The target is a UBP-type domain-containing protein from Streptomyces.

Target sequence: MTLHADPHLALVRPVQPLTPEGCQECLLLGSPWVHLRLCLTCGHVGCCDSSPNKHARRHAAADAHPIVQSFQPGEEWRWCYVHEAFV

Starting nanobody, numbered sequentially rather than by an antibody scheme: EVQLQASGGGFVQPGGSLRLSCAASGSTSDVFAIGWFRQAPGKEREFVSAIAIRYPGISYYADSVKGRFTISRDNSKNTVYLQMNSLRAEDTATYYCAPRYGGPNARRPIYWGQGTQVTVSS

Here is the predicted structure of the unmutated complex.
Amino acid sequence: MTLHADPHLALVRPVQPLTPEGCQECLLLGSPWVHLRLCLTCGHVGCCDSSPNKHARRHAAADAHPIVQSFQPGEEWRWCYVHEAFV
Amino acid sequence: EVQLQASGGGFVQPGGSLRLSCAASGSTSDVFAIGWFRQAPGKEREFVSAIAIRYPGISYYADSVKGRFTISRDNSKNTVYLQMNSLRAEDTATYYCAPRYGGPNARRPIYWGQGTQVTVSS
């Protein structure tokens, strides 16, 4: 797998998940999610694009934090929402 | 089990402000968040705002109130507040506060109580 050289990686910080139990917005709303993504800039935990609300993508756009990591057990891949590529 | 009491409603002119209170008593150990909801006559109850009890600094707003309403919590008083500014006629409703239970408990029945009336009129 070829990883994309992405200038947005400069926004990655050492983070802790803000809501380890699930998608931050979905937990407040009482809404379901499918899979979770961890924002590597601020620690926001949001639901994936297969989820009804797609909170991870919304967060990335709203806060300009385009780099996420999978928050599923056993998955370590990172993704950039701006370039739509693994990084 | 948590008991929540909403108060602070009233009559206000458009552009005015009100502050609602949601006082909690009993156990909050399984409560993820406290949310505000509202229902106008002839309409469905709708989500307004919520603040997490379990994770500090986390809150959420419906688009219709974002920028005008602010939810906050005073831990020393077990109370959640909804500061409502720039009120409009469409904000007229009975306002309720309710617990939000996360994970497998998300389907617990919610007792809505009587709520507190907010009326925005000239």
């Amino acid at each position: 797998m070829t990883l994309h050289a992405d200038p947005h990686l400069a926004l990655v910080r050492p983070v802790q998940p803000l809501t380890p139990e699930g998608c931050q917005e979905c937990l407040l709303l009482g809404s379901p999610w499918v899979h979770l993504r961890l924002c590597l800039t601020c620690g926001h935990v949001g639901c994936c694009d297969s989820s009804p609300n797609k909170h991870a993508r919304r967060h990335a756009a709203a806060d300009a934090h385009p780099i996420v990591q999978s928050f599923q057990p056993g998955e370590e891949w990172r993704w950039c929402y701006v370039h739509e590529a693994f990084v | 089990e948590v008991q929540l009491q909403a108060s602070g409603g009233g009559f206000v002119q458009p552009g005015g402000s009100l502050r609602l209170s949601c006082a909690a008593s009993g156990s909050t150990s399984d409560v993820f968040a406290i949310g505000w909801f509202r229902q106008a006559p002839g309409k469905e109850r709708e989500f307004v705002s919520a603040i997490a009890i379990r994770y500090p600094g986390i809150s959420y707003y419906a688009d219709s109130v974002k920028g005008r309403f602010t939810i906050s919590r005073d831990n020393s008083k077990n109370t959640v507040y909804l500061q409502m500014n720039s009120l409009r006629a469409e904000d007229t409703a009975t306002y309720y506060c309710a617990p939000r239970y996360g994970g497998p408990n998300a389907r617990r029945p919610i007792y809505w109580g009587q709520g507190t009336q907010v009326t925005v009129s000239s």

Every structure and binding change here is a computational prediction, not an observation.

Problem: In the binder's CDR2, Tyr55 rests against the target's Thr19 and Pro20 and hydrogen-bonds to Glu21. What does Y55H do?

Solution: The substitution is computed to be unfavorable, and no reliable pose emerges. Histidine is shorter and may be unable to cover this target loop while also reaching Glu21.

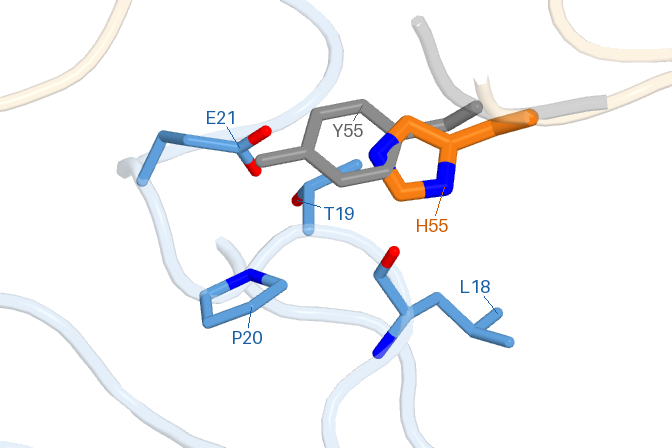
Y55H near Thr19, Pro20 and Glu21, with the old side chain gray, the new one orange and target residues blue. Here and below, any dashes link polar atoms that lie close in one sampled model; only those that persist from model to model count as bonds in the text.

Problem: Y55L changes the same tyrosine, while I58F replaces a CDR2 isoleucine touching the target's Gln24. How does the pair fare?

Solution: It is computed to be unfavorable, with an uncertain placement. Leucine cannot supply the tyrosine's side-chain hydrogen bond, and phenylalanine may crowd Gln24. Either could be responsible.

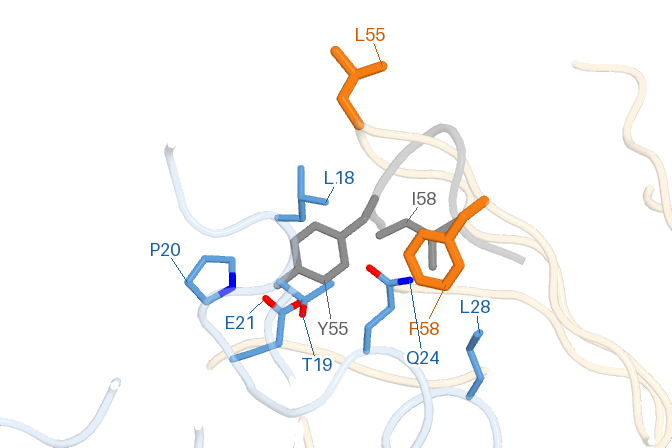
Y55L and I58F with target residues Thr19, Pro20, Glu21, Gln24 and Leu28.

Problem: In CDR3, Arg100 hydrogen-bonds to the backbone of the target's Leu29. What happens with R100K plus Y55T, at the position facing Thr19 through Glu21?

Solution: The computed effect is unfavorable, and the binding geometry is unresolved. Threonine keeps a hydroxyl and lysine a positive charge, but both are shorter than the residues they replace, so reach may matter.

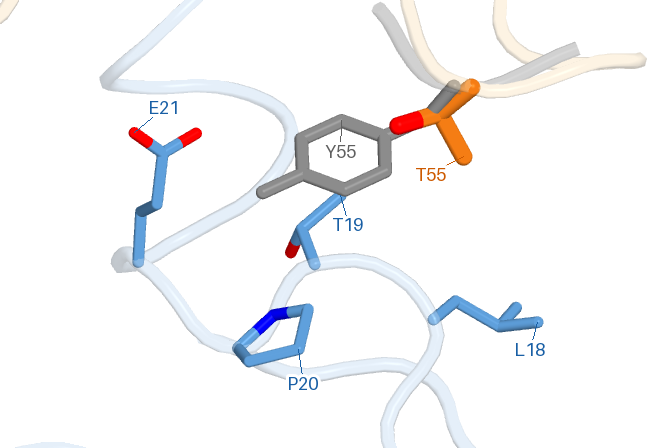
Y55T, laid onto the earlier pose, near Thr19, Pro20 and Glu21.

Problem: The binder's Ala50, in CDR2, sits against the target's Leu28. What about A50F with R100L, at the position bonded to Leu29?

Solution: Together they are computed to be unfavorable, yielding no dependable complex. Leucine's side chain cannot donate a hydrogen bond, and a phenyl ring may fill space that Leu28 needs.

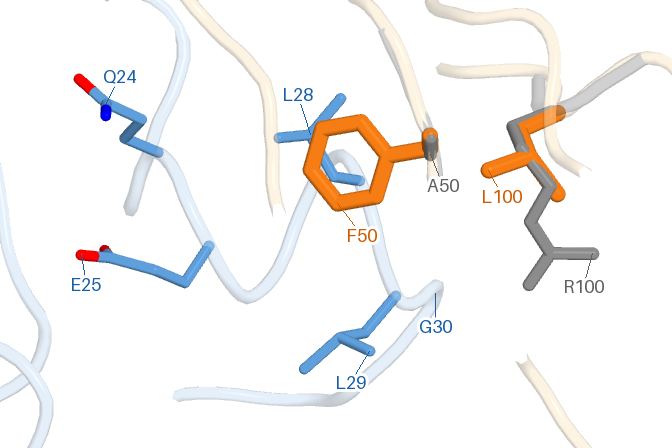
R100L and A50F, laid onto the earlier pose, near Glu25, Leu28 and Leu29.

Problem: Phe32, in CDR1, contacts the target's Leu27 and Leu28. How does F32L do alongside A50F, also beside Leu28?

Solution: This pairing is computed to be unfavorable too, with no trustworthy pose. Two setbacks sharing A50F suggest crowding at position 50, although that substitution is never tested alone.

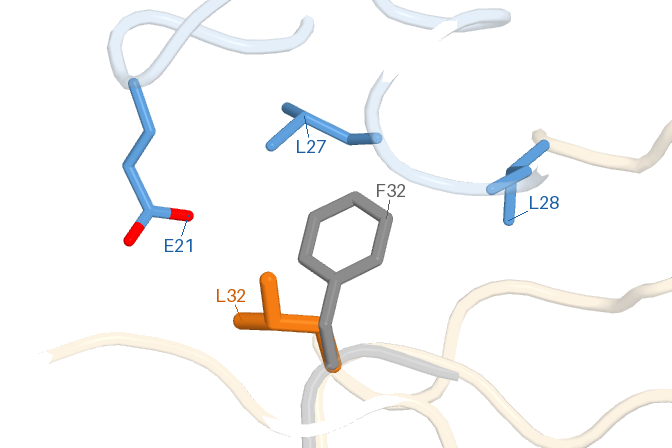
F32L, laid onto the earlier pose, near Glu21, Leu27 and Leu28.

Problem: Gly102, in CDR3, only grazes the target's Leu27. What is the effect of G102D?

Solution: It is computed to be unfavorable, and the binder finds no convincing placement. Aspartate adds bulk and negative charge near a nonpolar leucine and the target's acidic Glu21. The loop may also need glycine's flexibility.

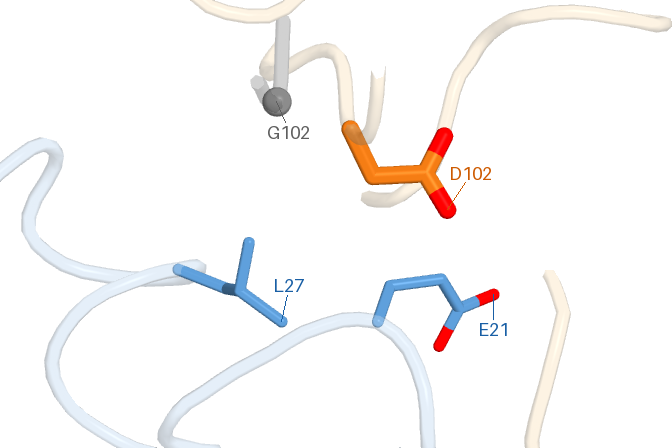
G102D with target residues Glu21 and Leu27.

Problem: The binder's Ile58 leans on the target's Gln24. What does swapping it for an isomer, I58L, do?

Solution: The substitution is computed to be strongly favorable and becomes the baseline. Leu58 touches both Gln24 and Leu28 on the target's helix. The binder's Ala33 now meets Leu28, Ala106 meets Ser31, and Gly103 forms a backbone-to-backbone hydrogen bond with Ser31, though Arg54 loses its salt bridge to Glu21. Leucine branches farther from the backbone, which may let the whole interface settle more snugly.

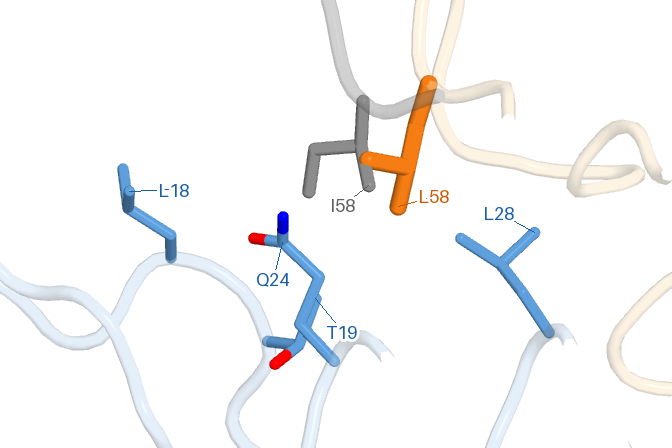
I58L with target residues Thr19, Gln24 and Leu28.

Problem: Tyr101, in CDR3, brushes the target's Gly30 and Ser31. How does Y101T compare with the new baseline?

Solution: Its computed effect is sharply unfavorable. Thr101 just skims Leu27. The binder's Arg54 regains its salt bridge to Glu21 and Arg100 reaches Gly30, but the Gly103 bond to Ser31 disappears. The tyrosine may help hold CDR3 in shape for that bond.

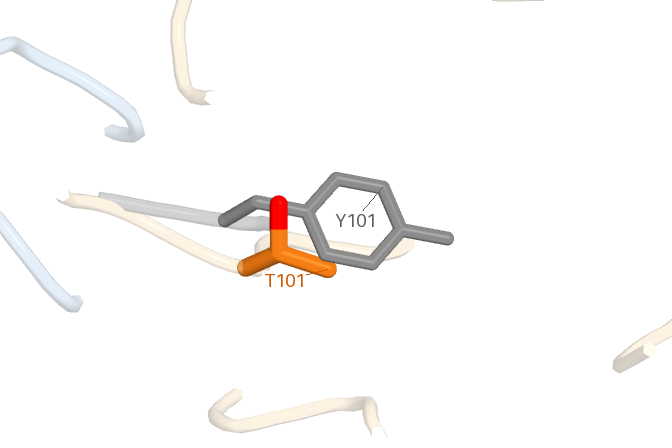
Y101T, with no target residue close enough to draw.

Problem: F32N replaces the ring touching the target's Leu27 and Leu28, and N105Y changes a CDR3 residue with no lasting target contact. What results?

Solution: The pair is computed to be favorable, and both join the baseline. Asn32 touches just Leu27, while Tyr105 makes no stable contact. The target's Glu21 recovers its salt bridge with Arg54 and gains a hydrogen bond between its backbone and Tyr55. A smaller, polar residue at 32 may suit the neighborhood of Glu21, but the two substitutions cannot be separated.

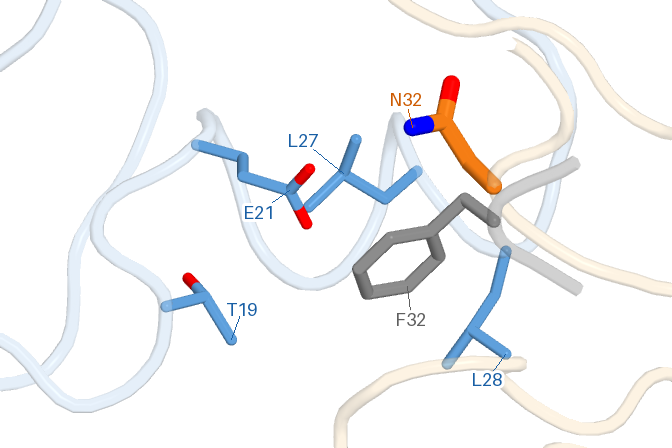
F32N with target residues Glu21, Leu27 and Leu28.

Problem: Arg54, in CDR2, lies against the target's Glu21 and pairs with its charge. What does R54M do?

Solution: It is computed to be highly unfavorable. Met54 holds no persistent contact with the target. Methionine is long and flexible but neutral, which suggests that charge keeps arginine engaged.

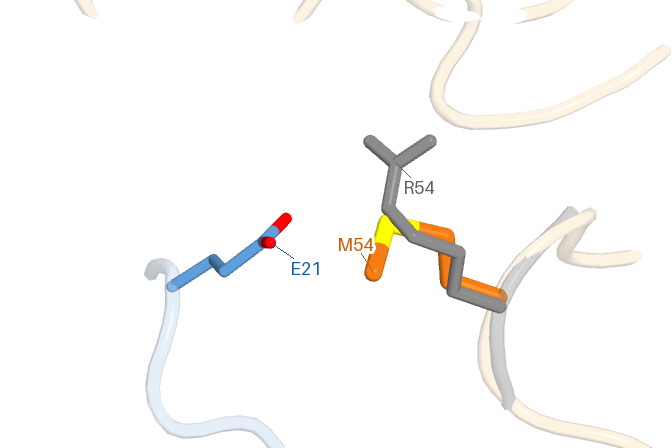
R54M with the target's Glu21.

Problem: Ala52, in CDR2, lightly touches the target's Leu28, and Pro104, in CDR3, rests on its Trp33. What about A52V with P104M?

Solution: The combination is computed to be very unfavorable, leaving the pose uncertain. Valine may be too wide beside Leu28, while losing proline could loosen CDR3 and its fit against the tryptophan.

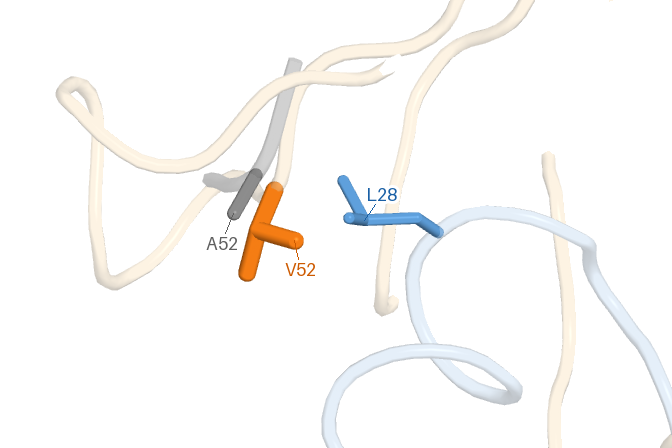
A52V with the target's Leu28.

Problem: Neither Ile53 in CDR2 nor Arg107 in CDR3 keeps a contact with the target. How do I53L and R107G fare?

Solution: They are computed to be favorable and are carried into the baseline. Neither new residue engages the target, so contacts do not explain the gain. An effect on loop shape is possible.

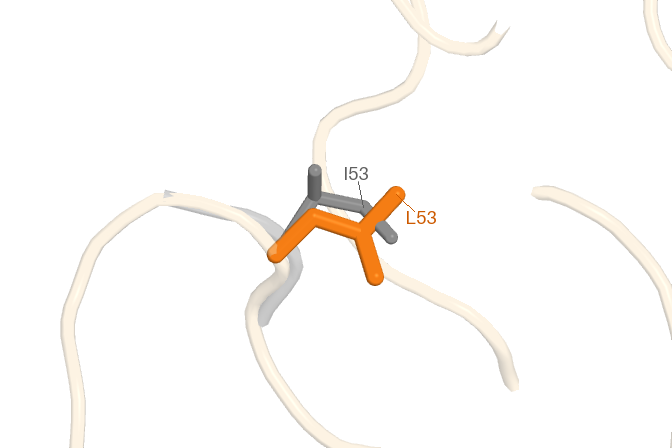
I53L, with no target residue close enough to draw.

Problem: The binder's Asn32 touches the target's Leu27, and Ile51 in CDR2 grazes Leu28. What happens with N32T and I51P?

Solution: A large unfavorable change is computed, without a credible pose. Proline removes a backbone hydrogen-bond donor and could distort the strand entering CDR2, though threonine may contribute too.

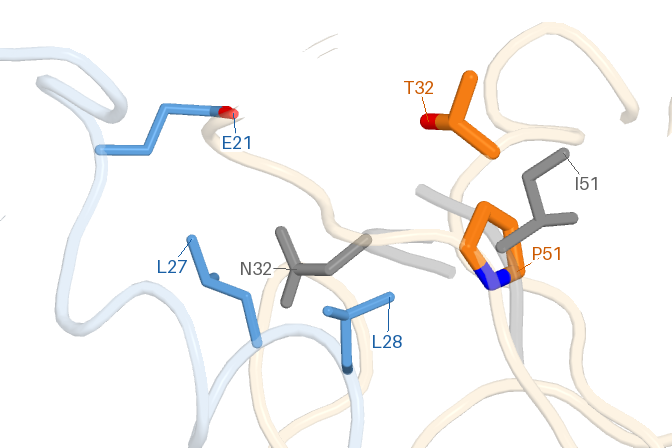
N32T and I51P, laid onto the earlier pose, near Glu21, Leu27 and Leu28.

Problem: The binder's Arg100 now lies against the target's Leu28 as well as bonding to the Leu29 backbone. What does R100T do alone?

Solution: It is computed to be markedly unfavorable. Thr100 touches Leu28 and Leu29 and bonds to the Leu27 backbone instead, while the framework's Tyr60 picks up Leu28. These contacts evidently do not compensate. Arginine's long reach and multiple hydrogen-bond donors may suit the exposed carbonyls at the helix end, consistent with the earlier lysine and leucine variants.

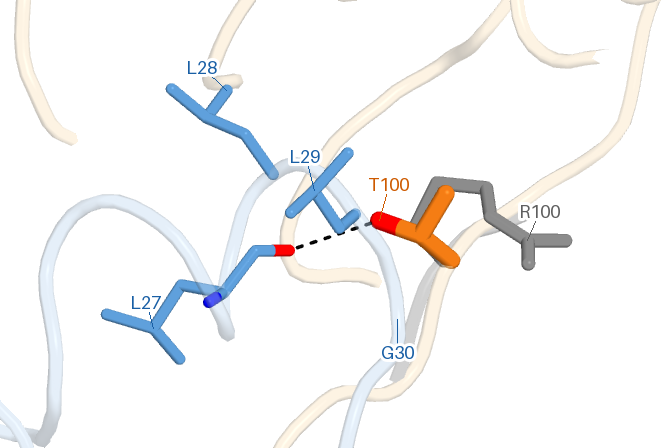
R100T with target residues Leu27, Leu28, Leu29 and Gly30.

Problem: The binder's Ala52 has only a glancing contact with the target's Leu28. How does A52N fare?

Solution: The computed result is strongly unfavorable, with no reliable placement. Polar asparagine and nonpolar valine both appear in poorer designs, hinting that size is the constraint, though only asparagine is tested alone.

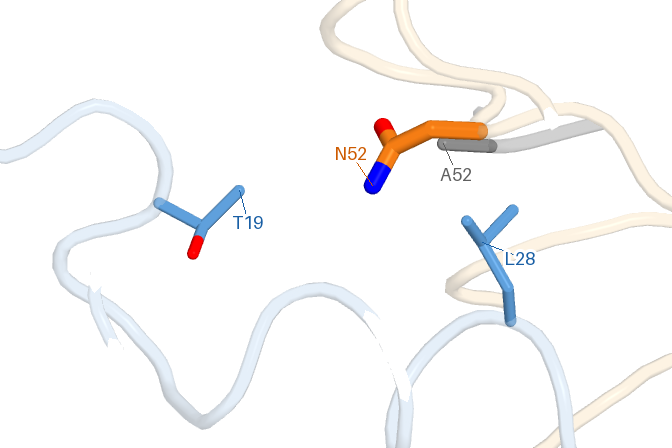
A52N with target residues Thr19 and Leu28.

Problem: The binder's Asn32 touches the target's Leu27, and Leu58 touches Gln24 and Leu28. What do N32F and L58I do in this baseline?

Solution: Restoring these starting residues is computed to be very unfavorable. Phe32 meets Glu21 and Leu27, while Arg54 stops packing against Glu21 and Tyr60 loses Leu29. The ring may intrude on the arginine's approach. Ile58 keeps both of leucine's partners, so any advantage of leucine probably lies in finer fit than simply reaching Leu28.

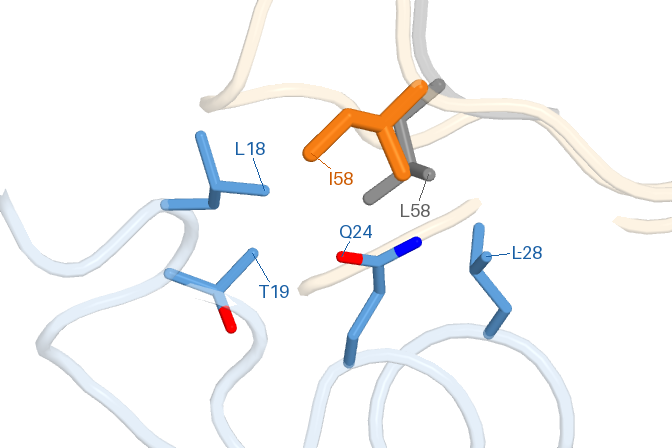
L58I with target residues Thr19, Gln24 and Leu28.

Problem: The binder's Arg54 pairs with the target's Glu21, and Gly102 now skims Cys26, Leu27, Gly30, Ser31 and Trp33. What comes of R54H with G102W?

Solution: The pair is computed to be heavily unfavorable, and the pose shifts. His54 has no lasting contact, while Trp102 lies against Glu21, Leu27 and Leu28. The binder's Tyr60 gains Glu25 and Arg100 bonds to the Leu28 backbone, but Asn32 loses Leu27, Ala33 loses Leu28, and Tyr55 loses its bond to the Glu21 backbone. Tryptophan plausibly wedges the partners out of register, while mostly neutral histidine cannot replace arginine's charge.

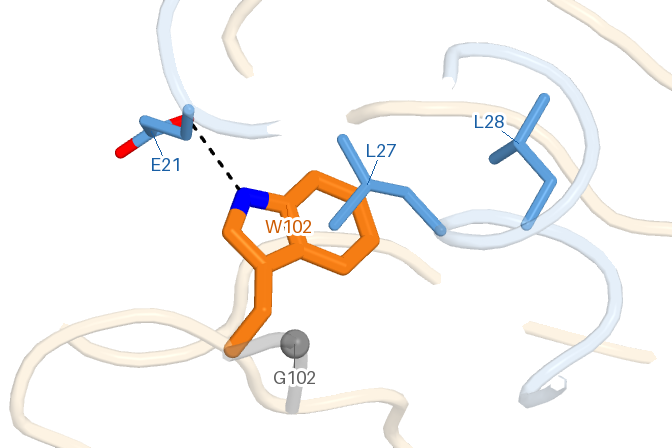
G102W near Glu21, Leu27 and Leu28, with the old binder laid onto the new pose.

The best design carries F32N, I53L, I58L, N105Y and R107G. It is computed to be far more favorable than the start, with a confidently predicted interface.

Final sequence: EVQLQASGGGFVQPGGSLRLSCAASGSTSDVNAIGWFRQAPGKEREFVSAIALRYPGLSYYADSVKGRFTISRDNSKNTVYLQMNSLRAEDTATYYCAPRYGGPYAGRPIYWGQGTQVTVSS

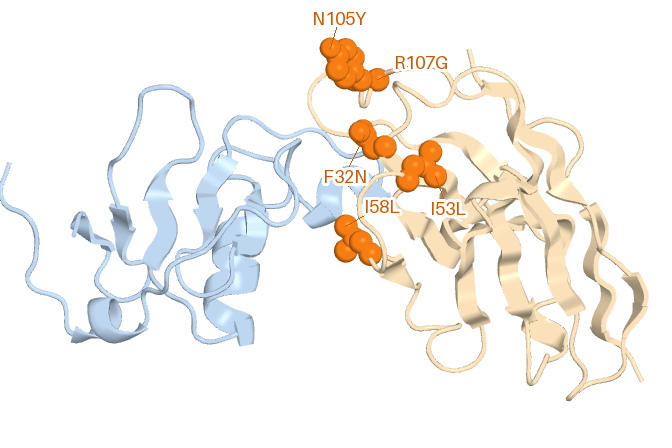
The final complex, with the target pale blue, the binder pale orange and side chains that differ from the start as orange spheres.

The predictions favor a close, mostly nonpolar fit around the target's helix. The binder's Leu58, the clearest single gain, covers Gln24 and Leu28. Small Ala33 and Ala50 cradle Leu28, aromatic Phe47 and Tyr60 meet Leu29, and Asn32 touches Leu27, though its benefit is never isolated.

On either side, the predictions favor specific polar partners. The target's Glu21 takes a positive charge from Arg54 and hydrogen bonds from Tyr55, whose ring also covers Thr19 and Pro20. The binder's Arg100 reaches the Leu29 backbone. Farther along CDR3, Gly103 bonds to the target's Ser31, Pro104 rests on Trp33, and Ala106 meets Ser31 and Pro32, with Tyr101 perhaps supporting the loop.

The predictions argue against enlarging binder positions 52 or 102, neutralizing Arg54, or shortening Tyr55, Arg100 or Tyr101. Bulk at 50 and proline at 51 also look risky, though both appear only in paired substitutions.